# A nanobody against an Escherichia coli fimbrial biogenesis chaperone

Target chaperone sequence: MNVPKKVDDAYKALIFSKSENQVHVKNPTPYYITMNDVKINEKSITSIKDFMVSPFSTLIIPEKNAKTISYSTINDYGGKTPTQNIKL

Starting nanobody sequence: DVQLVESGGGLVQPGGSLRLSCAYSGSIGRYFFTDWYRQAPGKERELVAGIMIDRATYADSTNYADSVKGRFTISRDSAKNTVYLQMNSLKPEDTAVYYCNAFIARDDSVYNYWGQGTQVTVSS

In silico complex, binder last:
């Protein structure tokens, strides 16, 4: 088992990619990462309610023509990490 | 360092099948993602399918773009250090250059590697 990274640093490791109708969020870390305040194209998401990305897994967000995503995460201590803005 | 080499592309009729291979070599860690992307002329590169490989537990997880789900299957053969993309029921819309990509988590870092691409053409 690999030594875990600090949860606050883990949110910077998320990898984003897209297809025509989906945004894919990869978690290459051994930590569960829960995204908060997620917006795609500056709009809040209603297509899913659970933004937890399991270790070494991919979360799929149904969203057409995504250009940007912004998010924060909730760390193990209940604190919110800084908002990240990603161009897709 | 890691190298990825795609093969198996070609010309096929609509409804046909192809299997793409991504052979990987070099030092890889316990966990890595191997994805297939594609890019058609004049379009943005898009994710097609991905597989996360855990070499210690041999538990793999897969994901697919909505447009290929049910038609394409990603898999691996650990003995050959190869990831496959089985493409069935091919459509003209699947015509693109297909790229193998890997994200490898090692130490404190994530490393990204791309192959050269292999052309798939679906035409009657």
């Amino acid at each position: 088992m690999n030594v875990p990274k600090k949860v606050d640093d883990a949110y910077k490791a998320l990898i984003f990619s897209k297809s025509e109708n989906q945004v894919h969020v990869k978690n290459p870390t051994p930590y569960y990462i829960t995204m908060n305040d997620v917006k795609i194209n500056e709009k809040s998401i209603t297509s899913i309610k659970d933004f937890m990305v399991s270790p070494f897994s991919t979360l799929i967000i149904p969203e057409k023509n995504a250009k940007t995503i912004s998010y924060s995460t909730i760390n193990d201590y209940g604190g919110k990490t800084p908002t990240q803005n990603i161009k897709l | 360092d890691v190298q990825l080499v795609e093969s198996g592309g070609g010309l096929v009729q609509p409804g046909g099948s192809l299997r793409l291979s991504c052979a990987y070599s070099g030092s890889i860690g316990r966990y890595f993602f191997t994805d297939w992307y594609r890019q058609a002329p004049g379009k943005e590169r898009e994710l097609v399918a991905g597989i996360m490989i855990d070499r210690a537990t041999y538990a793999d997880s897969t994901n697919y773009a909505d447009s290929v789900k049910g038609r394409f299957t990603i898999s691996r053969d650990s003995a050959k250090n190869t990831v496959y993309l089985q493409m069935n029921s091919l459509k003209p819309e699947d015509t693109a250059v297909y790229y193998c990509n890997a994200f490898i988590a090692r130490d404190d870092s994530v490393y990204n590697y791309w192959g050269q691409g292999t052309q798939v053409t679906v035409s009657s």

Residues are numbered sequentially along each chain, not by an antibody scheme. All structures and binding outcomes here were computed, and experiments might show otherwise.

## The site

The starting binder lay across several target strands and their adjoining loops. In CDR1, binder Phe33 packed against target Lys26, Asn27, Pro28, Phe56 and Ser57, while Asp35 formed a salt bridge with Lys26. Binder Tyr31 and Met52 also met target Phe56. In CDR3, Phe103 rested on target Ile15 and Val110 on target Pro28.

The framework took part too. Binder Glu44 paired with target Lys18 and Lys67, Leu47 made a backbone hydrogen bond with target Lys18, and Asn63 hydrogen-bonded to target His24. Each mutant was built on the current lead, initially this design, and compared with it.

## The contacts at Pro28, Phe56 and Ile15

The predicted affinity conferred by V110D trailed that of the current lead. Binder Val110 had packed on target Pro28, whereas the aspartate mutant had no reliable placement on the target. A carboxylate is costly to strip of water, and probably made a poor neighbour for the nonpolar proline ring. Valine stayed.

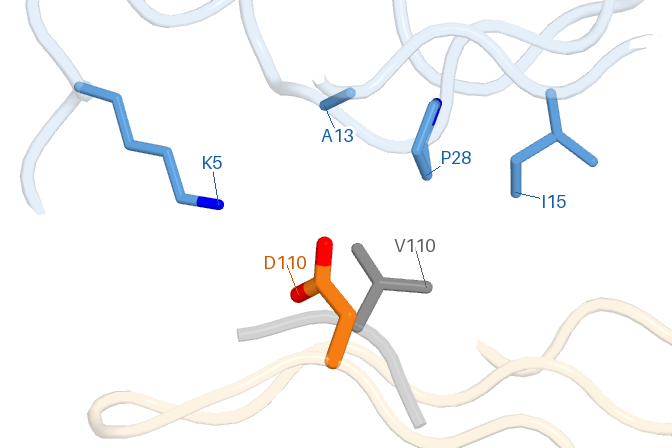
V110D overlaid on the earlier design's pose, with the old side chain gray, the new one orange, and target Lys5, Ala13, Ile15 and Pro28 blue. Here and below, any dashes link polar atoms that lie close in one sampled model; some don't hold up in repeat predictions, and the text doesn't count them.

Once Y31N was introduced, the binder was predicted to hold the target about as before. Asparagine touched target Phe56 as tyrosine had, suggesting that this CDR1 position did not need a ring. Elsewhere, binder Asp108 gained a salt bridge to target Lys5, and Val110 gained packing and a backbone hydrogen bond with target Met1. These brought no net advantage, and the lead was unchanged.

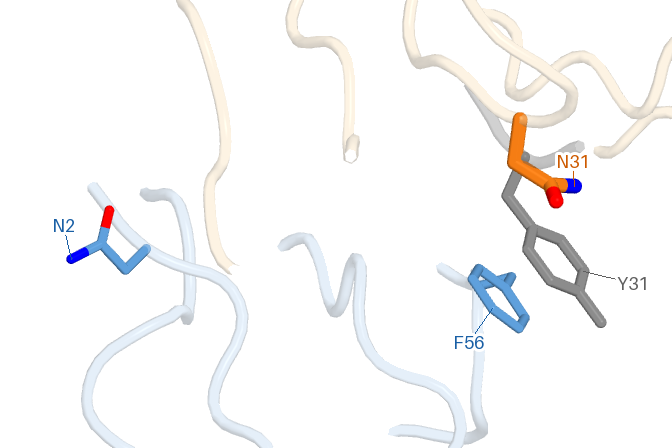
Y31N shown with target Asn2 and Phe56.

With Y31R, the binder ranked above the current lead in predicted binding. Arginine kept the same partner, target Phe56, so the contacts alone did not explain the gain. Its positively charged guanidinium group may have interacted favorably with the aromatic face while remaining partly in water. This mutant became the lead.

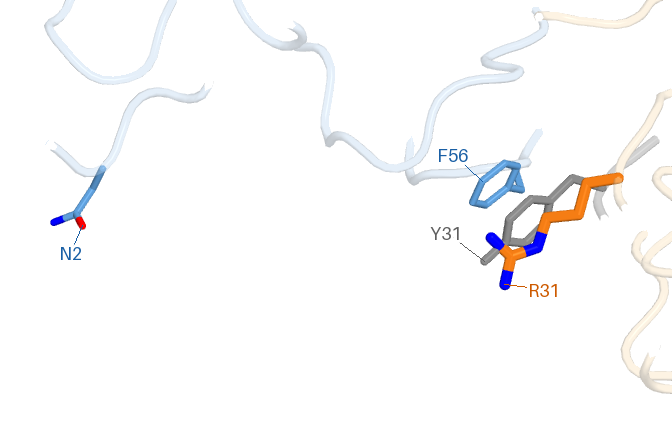
Y31R shown with target Asn2 and Phe56.

Under R31T+F103W+V110S, predicted affinity fell sharply. In the lead, binder Arg31 touched target Phe56, Phe103 touched Ile15, and Val110 now sat against Ala13. The mutant could not be placed with confidence. A shorter reach at 31, a bulkier ring at 103 or lost nonpolar surface at 110 could each have contributed, and none was kept.

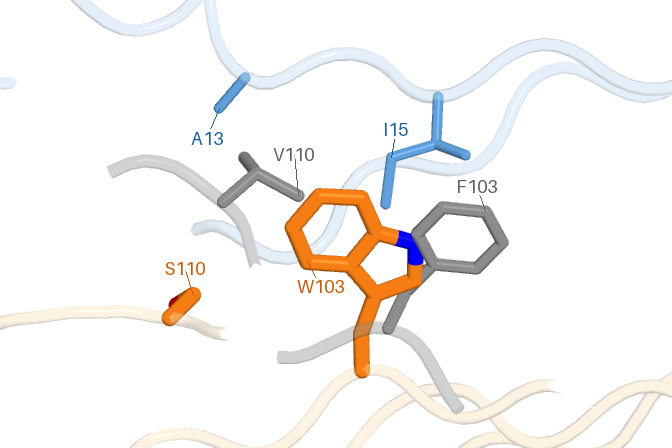
V110S and F103W overlaid on the earlier design's pose, with target Ala13 and Ile15.

The D35E+F103Y+V110A mutant's affinity seemed, by prediction, far lower than the current lead's. The mutations looked conservative, but all fell on contacts: binder Asp35 with target Lys26, Phe103 with Ile15, and Val110 with Ala13. No dependable binding arrangement emerged. A longer acid, an added hydroxyl and a smaller side chain may together have spoiled a close fit, so the set was dropped.

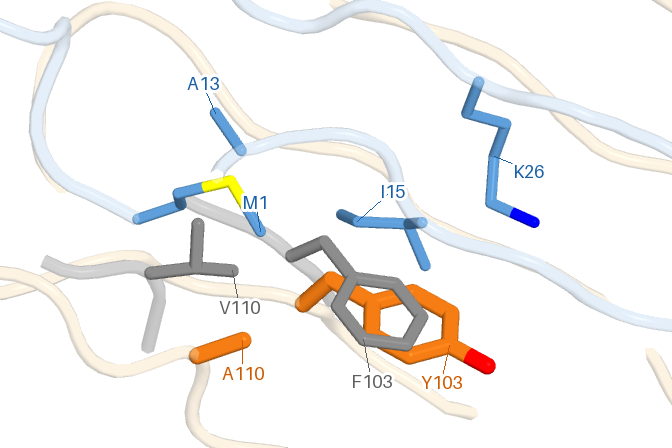
V110A and F103Y shown with target Met1, Ala13, Ile15 and Lys26.

## The surface from Lys26 to Tyr31

The A105Y mutant outperformed the current lead in modelled binding. In CDR3, Ala105 had reached only target Pro28, but tyrosine spread across target Ala13, Pro28, Thr29, Pro30 and Tyr31. Binder Phe103 also gained packing on target Lys26 and Pro28. Aromatic faces stack well against proline, which plausibly explains the fit to this loop. A105Y was carried forward.

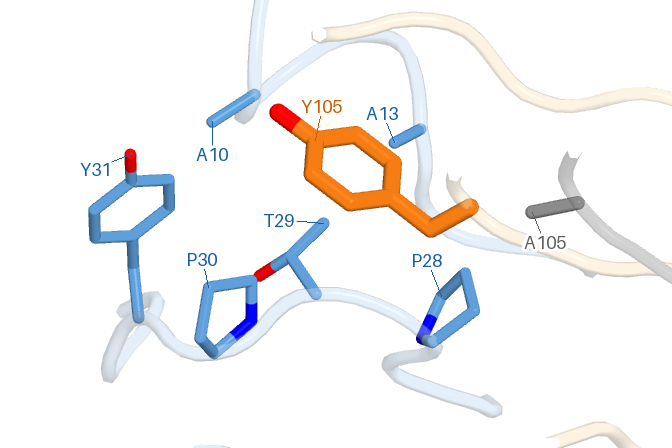
A105Y shown with target Ala10, Ala13, Pro28, Thr29, Pro30 and Tyr31.

Y105L conferred a computed affinity below that of the current lead. Leucine left the tyrosine's whole patch and touched target Val7 instead, while binder Phe103 lost target Pro28. Hydrophobicity alone was apparently insufficient, perhaps because a branched side chain could not cover the loop as a flat ring did. Tyrosine stayed.

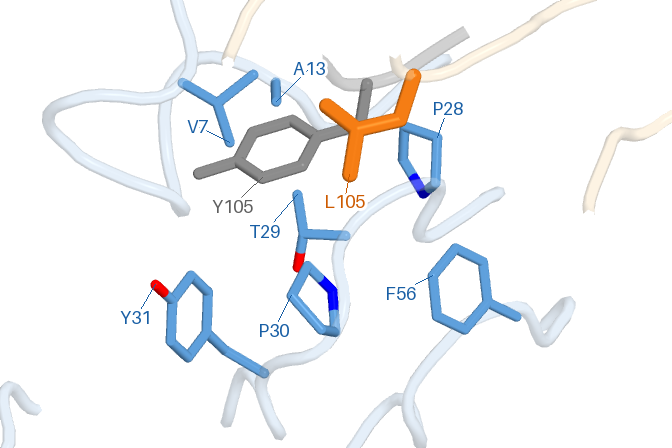
Y105L shown with target Val7, Ala13, Pro28, Thr29, Pro30, Tyr31 and Phe56.

Once F33Q was made, the binder was expected to hold the target far more loosely. Binder Phe33 had linked the target's Lys26 to Pro28 stretch with Phe56 and Ser57, and glutamine left the pose uncertain. A flexible polar amide probably could not replace that broad nonpolar face, and it was set aside.

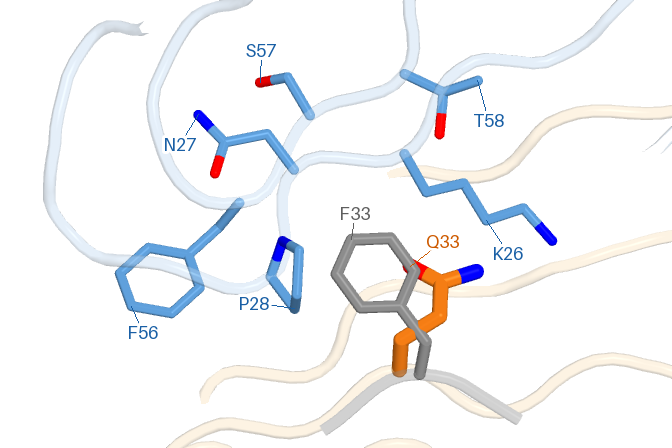
F33Q shown with target Lys26, Asn27, Pro28, Phe56, Ser57 and Thr58.

With Y105R, the binder ranked far below the current lead in predicted binding. The tyrosine's packing on target Ala13 and Pro28 through Tyr31 gave way to an unresolved pose. Arginine had suited binder position 31, but here it presumably brought charge and flexibility to an uncharged patch that favored a ring. It was not kept.

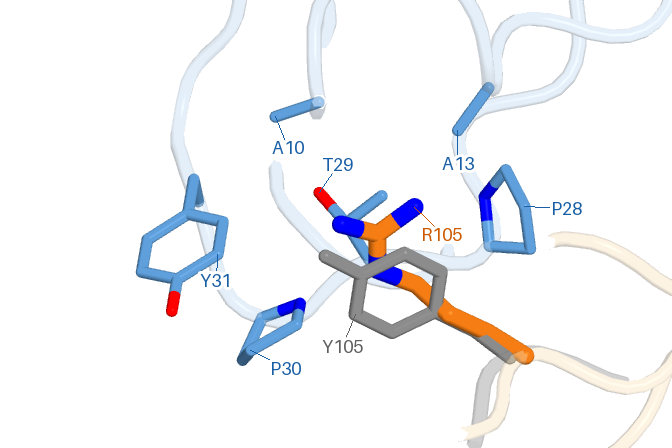
Y105R overlaid on the earlier design's pose, with target Ala10, Ala13 and Pro28 through Tyr31.

For F33L+Y105F+Y111L, affinity was predicted to decrease steeply. Binder Phe33 and Tyr105 had both packed around target Pro28, while Tyr111 had no stable partner. The mutant found no convincing position on the target. Losing the ring at 33 would fit the F33Q result, although the combination could not establish that cause. The lead stood.

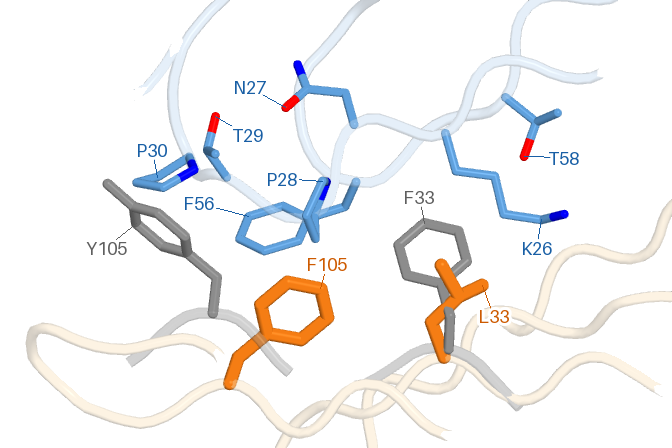
Y105F and F33L overlaid on the earlier design's pose, with target Lys26 through Pro30, Phe56 and Thr58.

The modelled affinity of F32R+A56T+F103D appeared far lower than the current lead's. Binder Phe32 and Ala56 had made no lasting target contact, but Phe103 had packed on target Ile15, Lys26 and Pro28. The mutant's placement was unreliable. Aspartate on that largely nonpolar surface was a plausible cause, even with a lysine nearby, though the other mutations could have altered the CDR loops. All were discarded.

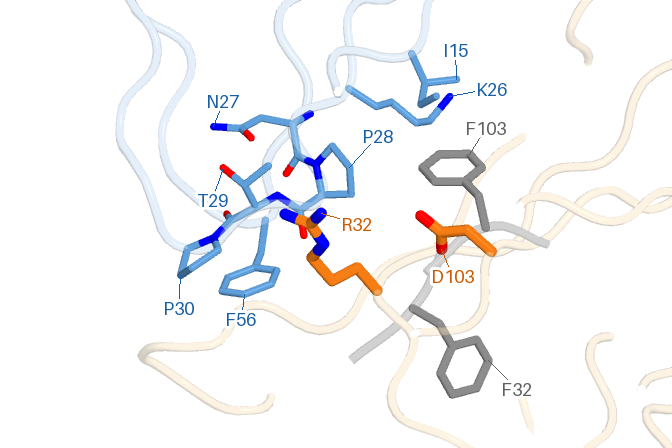
F103D and F32R overlaid on the earlier design's pose, with target Ile15, Lys26 through Pro30 and Phe56.

## CDR3 and the target's N-terminal segment

Predicted binding of R30S+I104F+D108G surpassed that of the current lead. Binder position 30 had no persistent target contact before or after, and Phe104 only grazed target Pro28, where isoleucine had made no regular contact. Asp108 had brushed target Val7, whereas Gly108 formed a backbone-to-backbone hydrogen bond with it. Binder Asp35 also gained packing on target Lys26, and Trp114 a hydrogen bond involving the backbone with target Asn2.

Glycine's freedom may have let CDR3 settle along the target's N-terminal segment, but no mutant isolated that effect. All three mutations entered the lead.

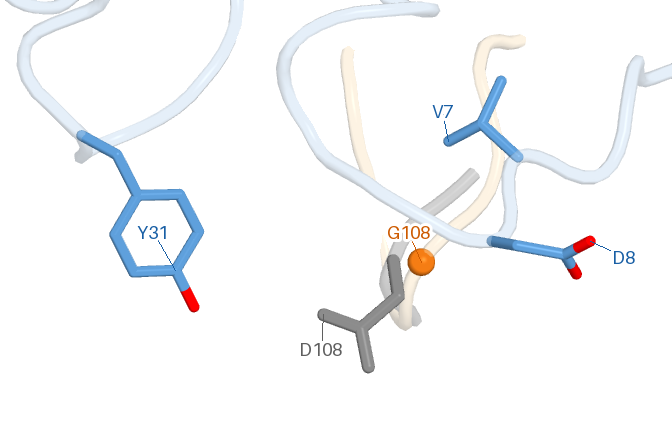
D108G shown with target Val7, Asp8 and Tyr31.

The affinity computed for R31I+Y105G+G108D lagged far behind the current lead's. The set replaced the binder residues that touched target Phe56, covered Ala13 and Pro28 through Pro30, and bonded to the Val7 backbone. No trustworthy pose remained. Removing the ring at 105 probably mattered, but its share could not be separated, and the set was rejected.

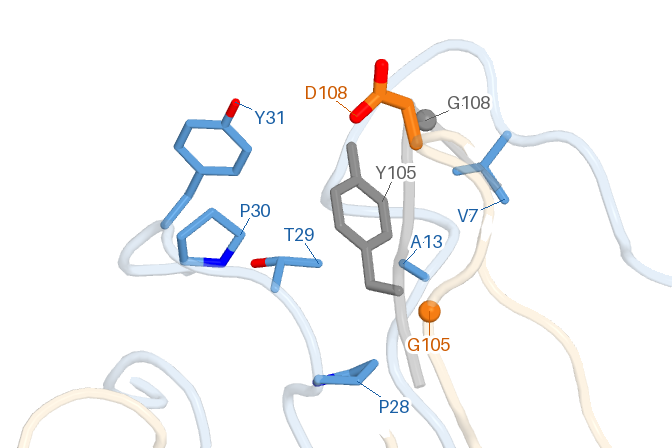
Y105G and G108D overlaid on the earlier design's pose, with target Val7, Ala13 and Pro28 through Tyr31.

Once Y105F was introduced alone, the binder was predicted to bind much as before. Phenylalanine kept target Ala13, Pro28, Thr29 and Pro30 and also reached target Tyr31, which the tyrosine in this lead no longer touched. Binder Val110 lost its backbone bond to target Lys5, and Tyr113 and Trp114 lost target Asn2. The tie suggested that the ring mattered more than its hydroxyl. Tyrosine remained in the lead.

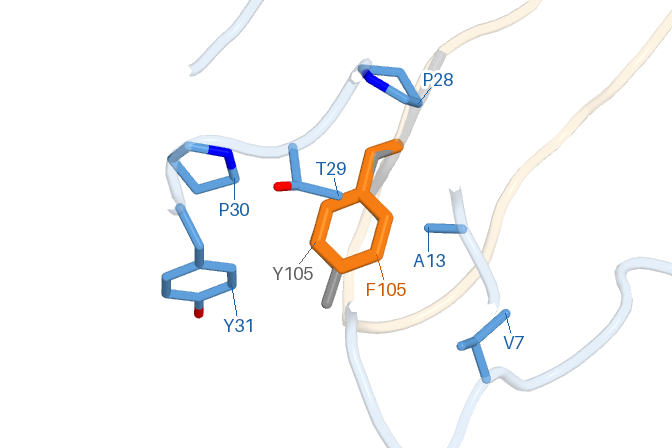
Y105F shown with target Val7, Ala13 and Pro28 through Tyr31.

## Around Phe56 and the proline loop

With F33N, the binder placed below the current lead in expected affinity. Of the phenylalanine's patch, asparagine retained only a glancing contact with target Pro28. The pose shifted, binder Asn63 lost its packing on target His24, and Gly108 and Val110 lost their backbone bonds to target Val7 and Lys5. Together with F33Q, this suggested that the ring held the wider interface in register. Phe33 was retained.

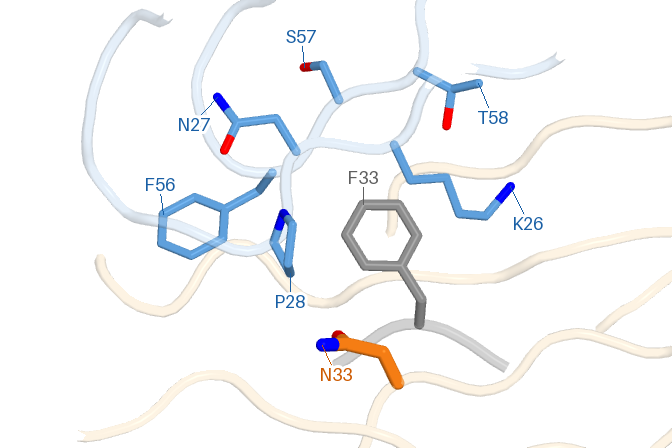
F33N shown with target Lys26, Asn27, Pro28, Phe56, Ser57 and Thr58.

In the case of R31L, predicted affinity dropped heavily. Leucine still packed on target Phe56, so the contacts left the loss unexplained. Tyrosine, asparagine and arginine all carry polar groups, and this position may have been too exposed for a purely hydrocarbon side chain. Arginine stayed.

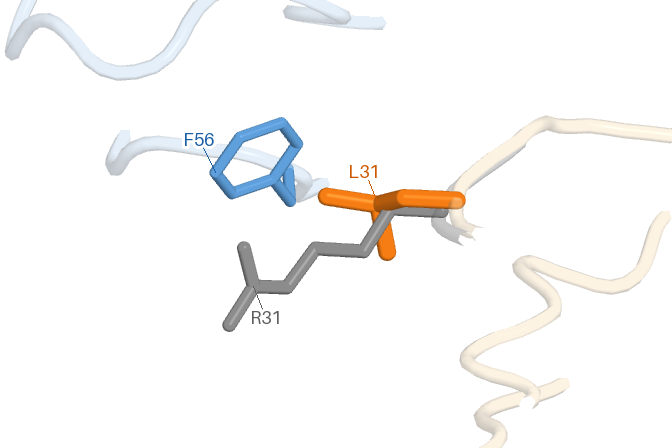
R31L shown with target Phe56.

The Y105I mutant's computed affinity was far lower than the current lead's. Isoleucine kept target Pro28 and Thr29 but missed Ala13 and Pro30. Binder Asp35 lost its packing on target Lys26 and Trp114 its bond with target Asn2, while Glu46 gained a hydrogen bond to the target Glu20 backbone. As with leucine, a branched shape seemed unable to span the patch, and the mutation was dropped.

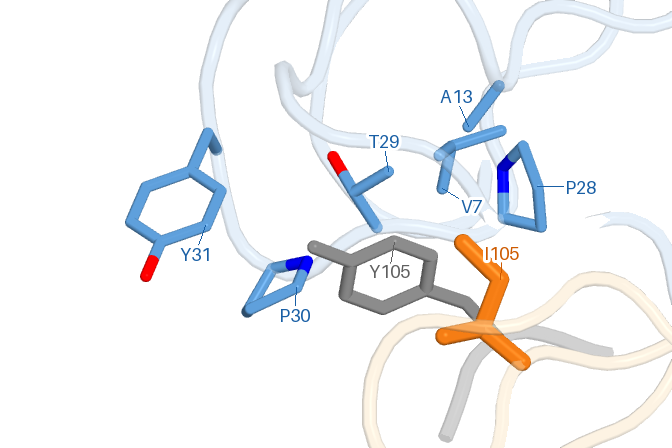
Y105I shown with target Val7, Ala13 and Pro28 through Tyr31.

The Y105H+V110I+Y111Q mutant greatly underperformed the current lead in predicted binding. Binder Tyr105 had covered the proline loop, Val110 had bonded to target Lys5 and packed on Val7 and Ala13, and Tyr111 had rested on target Pro4. The mutant's pose was indeterminate. A smaller, more polar ring at 105, crowding at 110 or the lost ring at 111 could each have been responsible. The lead was unchanged.

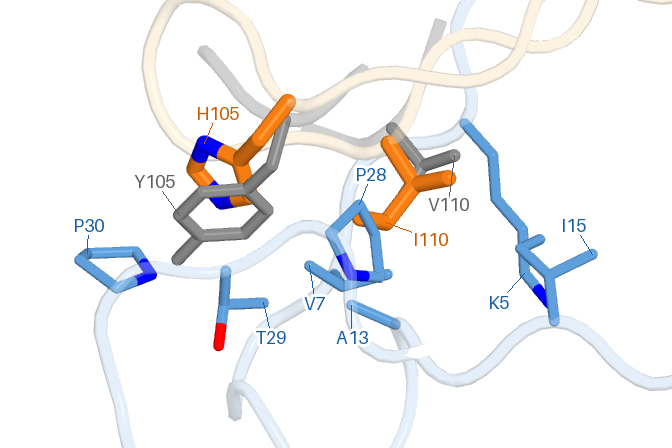
Y105H and V110I overlaid on the earlier design's pose, with target Lys5, Val7, Ala13, Ile15 and Pro28 through Pro30.

## The whole interface

The best design carried R30S+Y31R+I104F+A105Y+D108G. It had a confidently modelled interface and was predicted to bind far better than the starting nanobody.

Final nanobody sequence: DVQLVESGGGLVQPGGSLRLSCAYSGSIGSRFFTDWYRQAPGKERELVAGIMIDRATYADSTNYADSVKGRFTISRDSAKNTVYLQMNSLKPEDTAVYYCNAFFYRDGSVYNYWGQGTQVTVSS

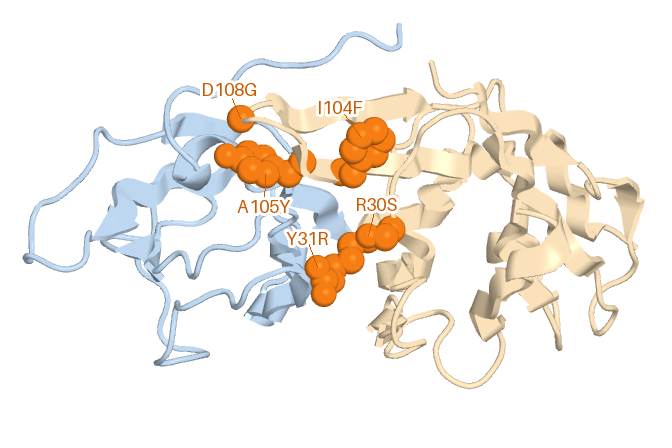
The final complex, with the target pale blue, the binder pale orange, and side chains that differ from the start as orange spheres.

The predictions favored aromatic rings around target Pro28: phenylalanine at binder 33, reaching across to Phe56, and tyrosine or phenylalanine at binder 105, covering Ala13 and Pro28 through Pro30. Binder Phe103 completed this cluster, although it was only ever replaced in combinations. Beside target Phe56, arginine was the preferred residue at binder 31.

Along the target's N-terminal segment, the favored design made backbone bonds through binder Gly108 and Val110, with glycine supported only as part of a set. It also kept the salt bridges from binder Asp35 to target Lys26 and from Glu44 to Lys18 and Lys67, whose individual value went untested. The predictions argued against amides at binder 33, branched aliphatic residues or arginine at 105, leucine at 31 and aspartate at 110.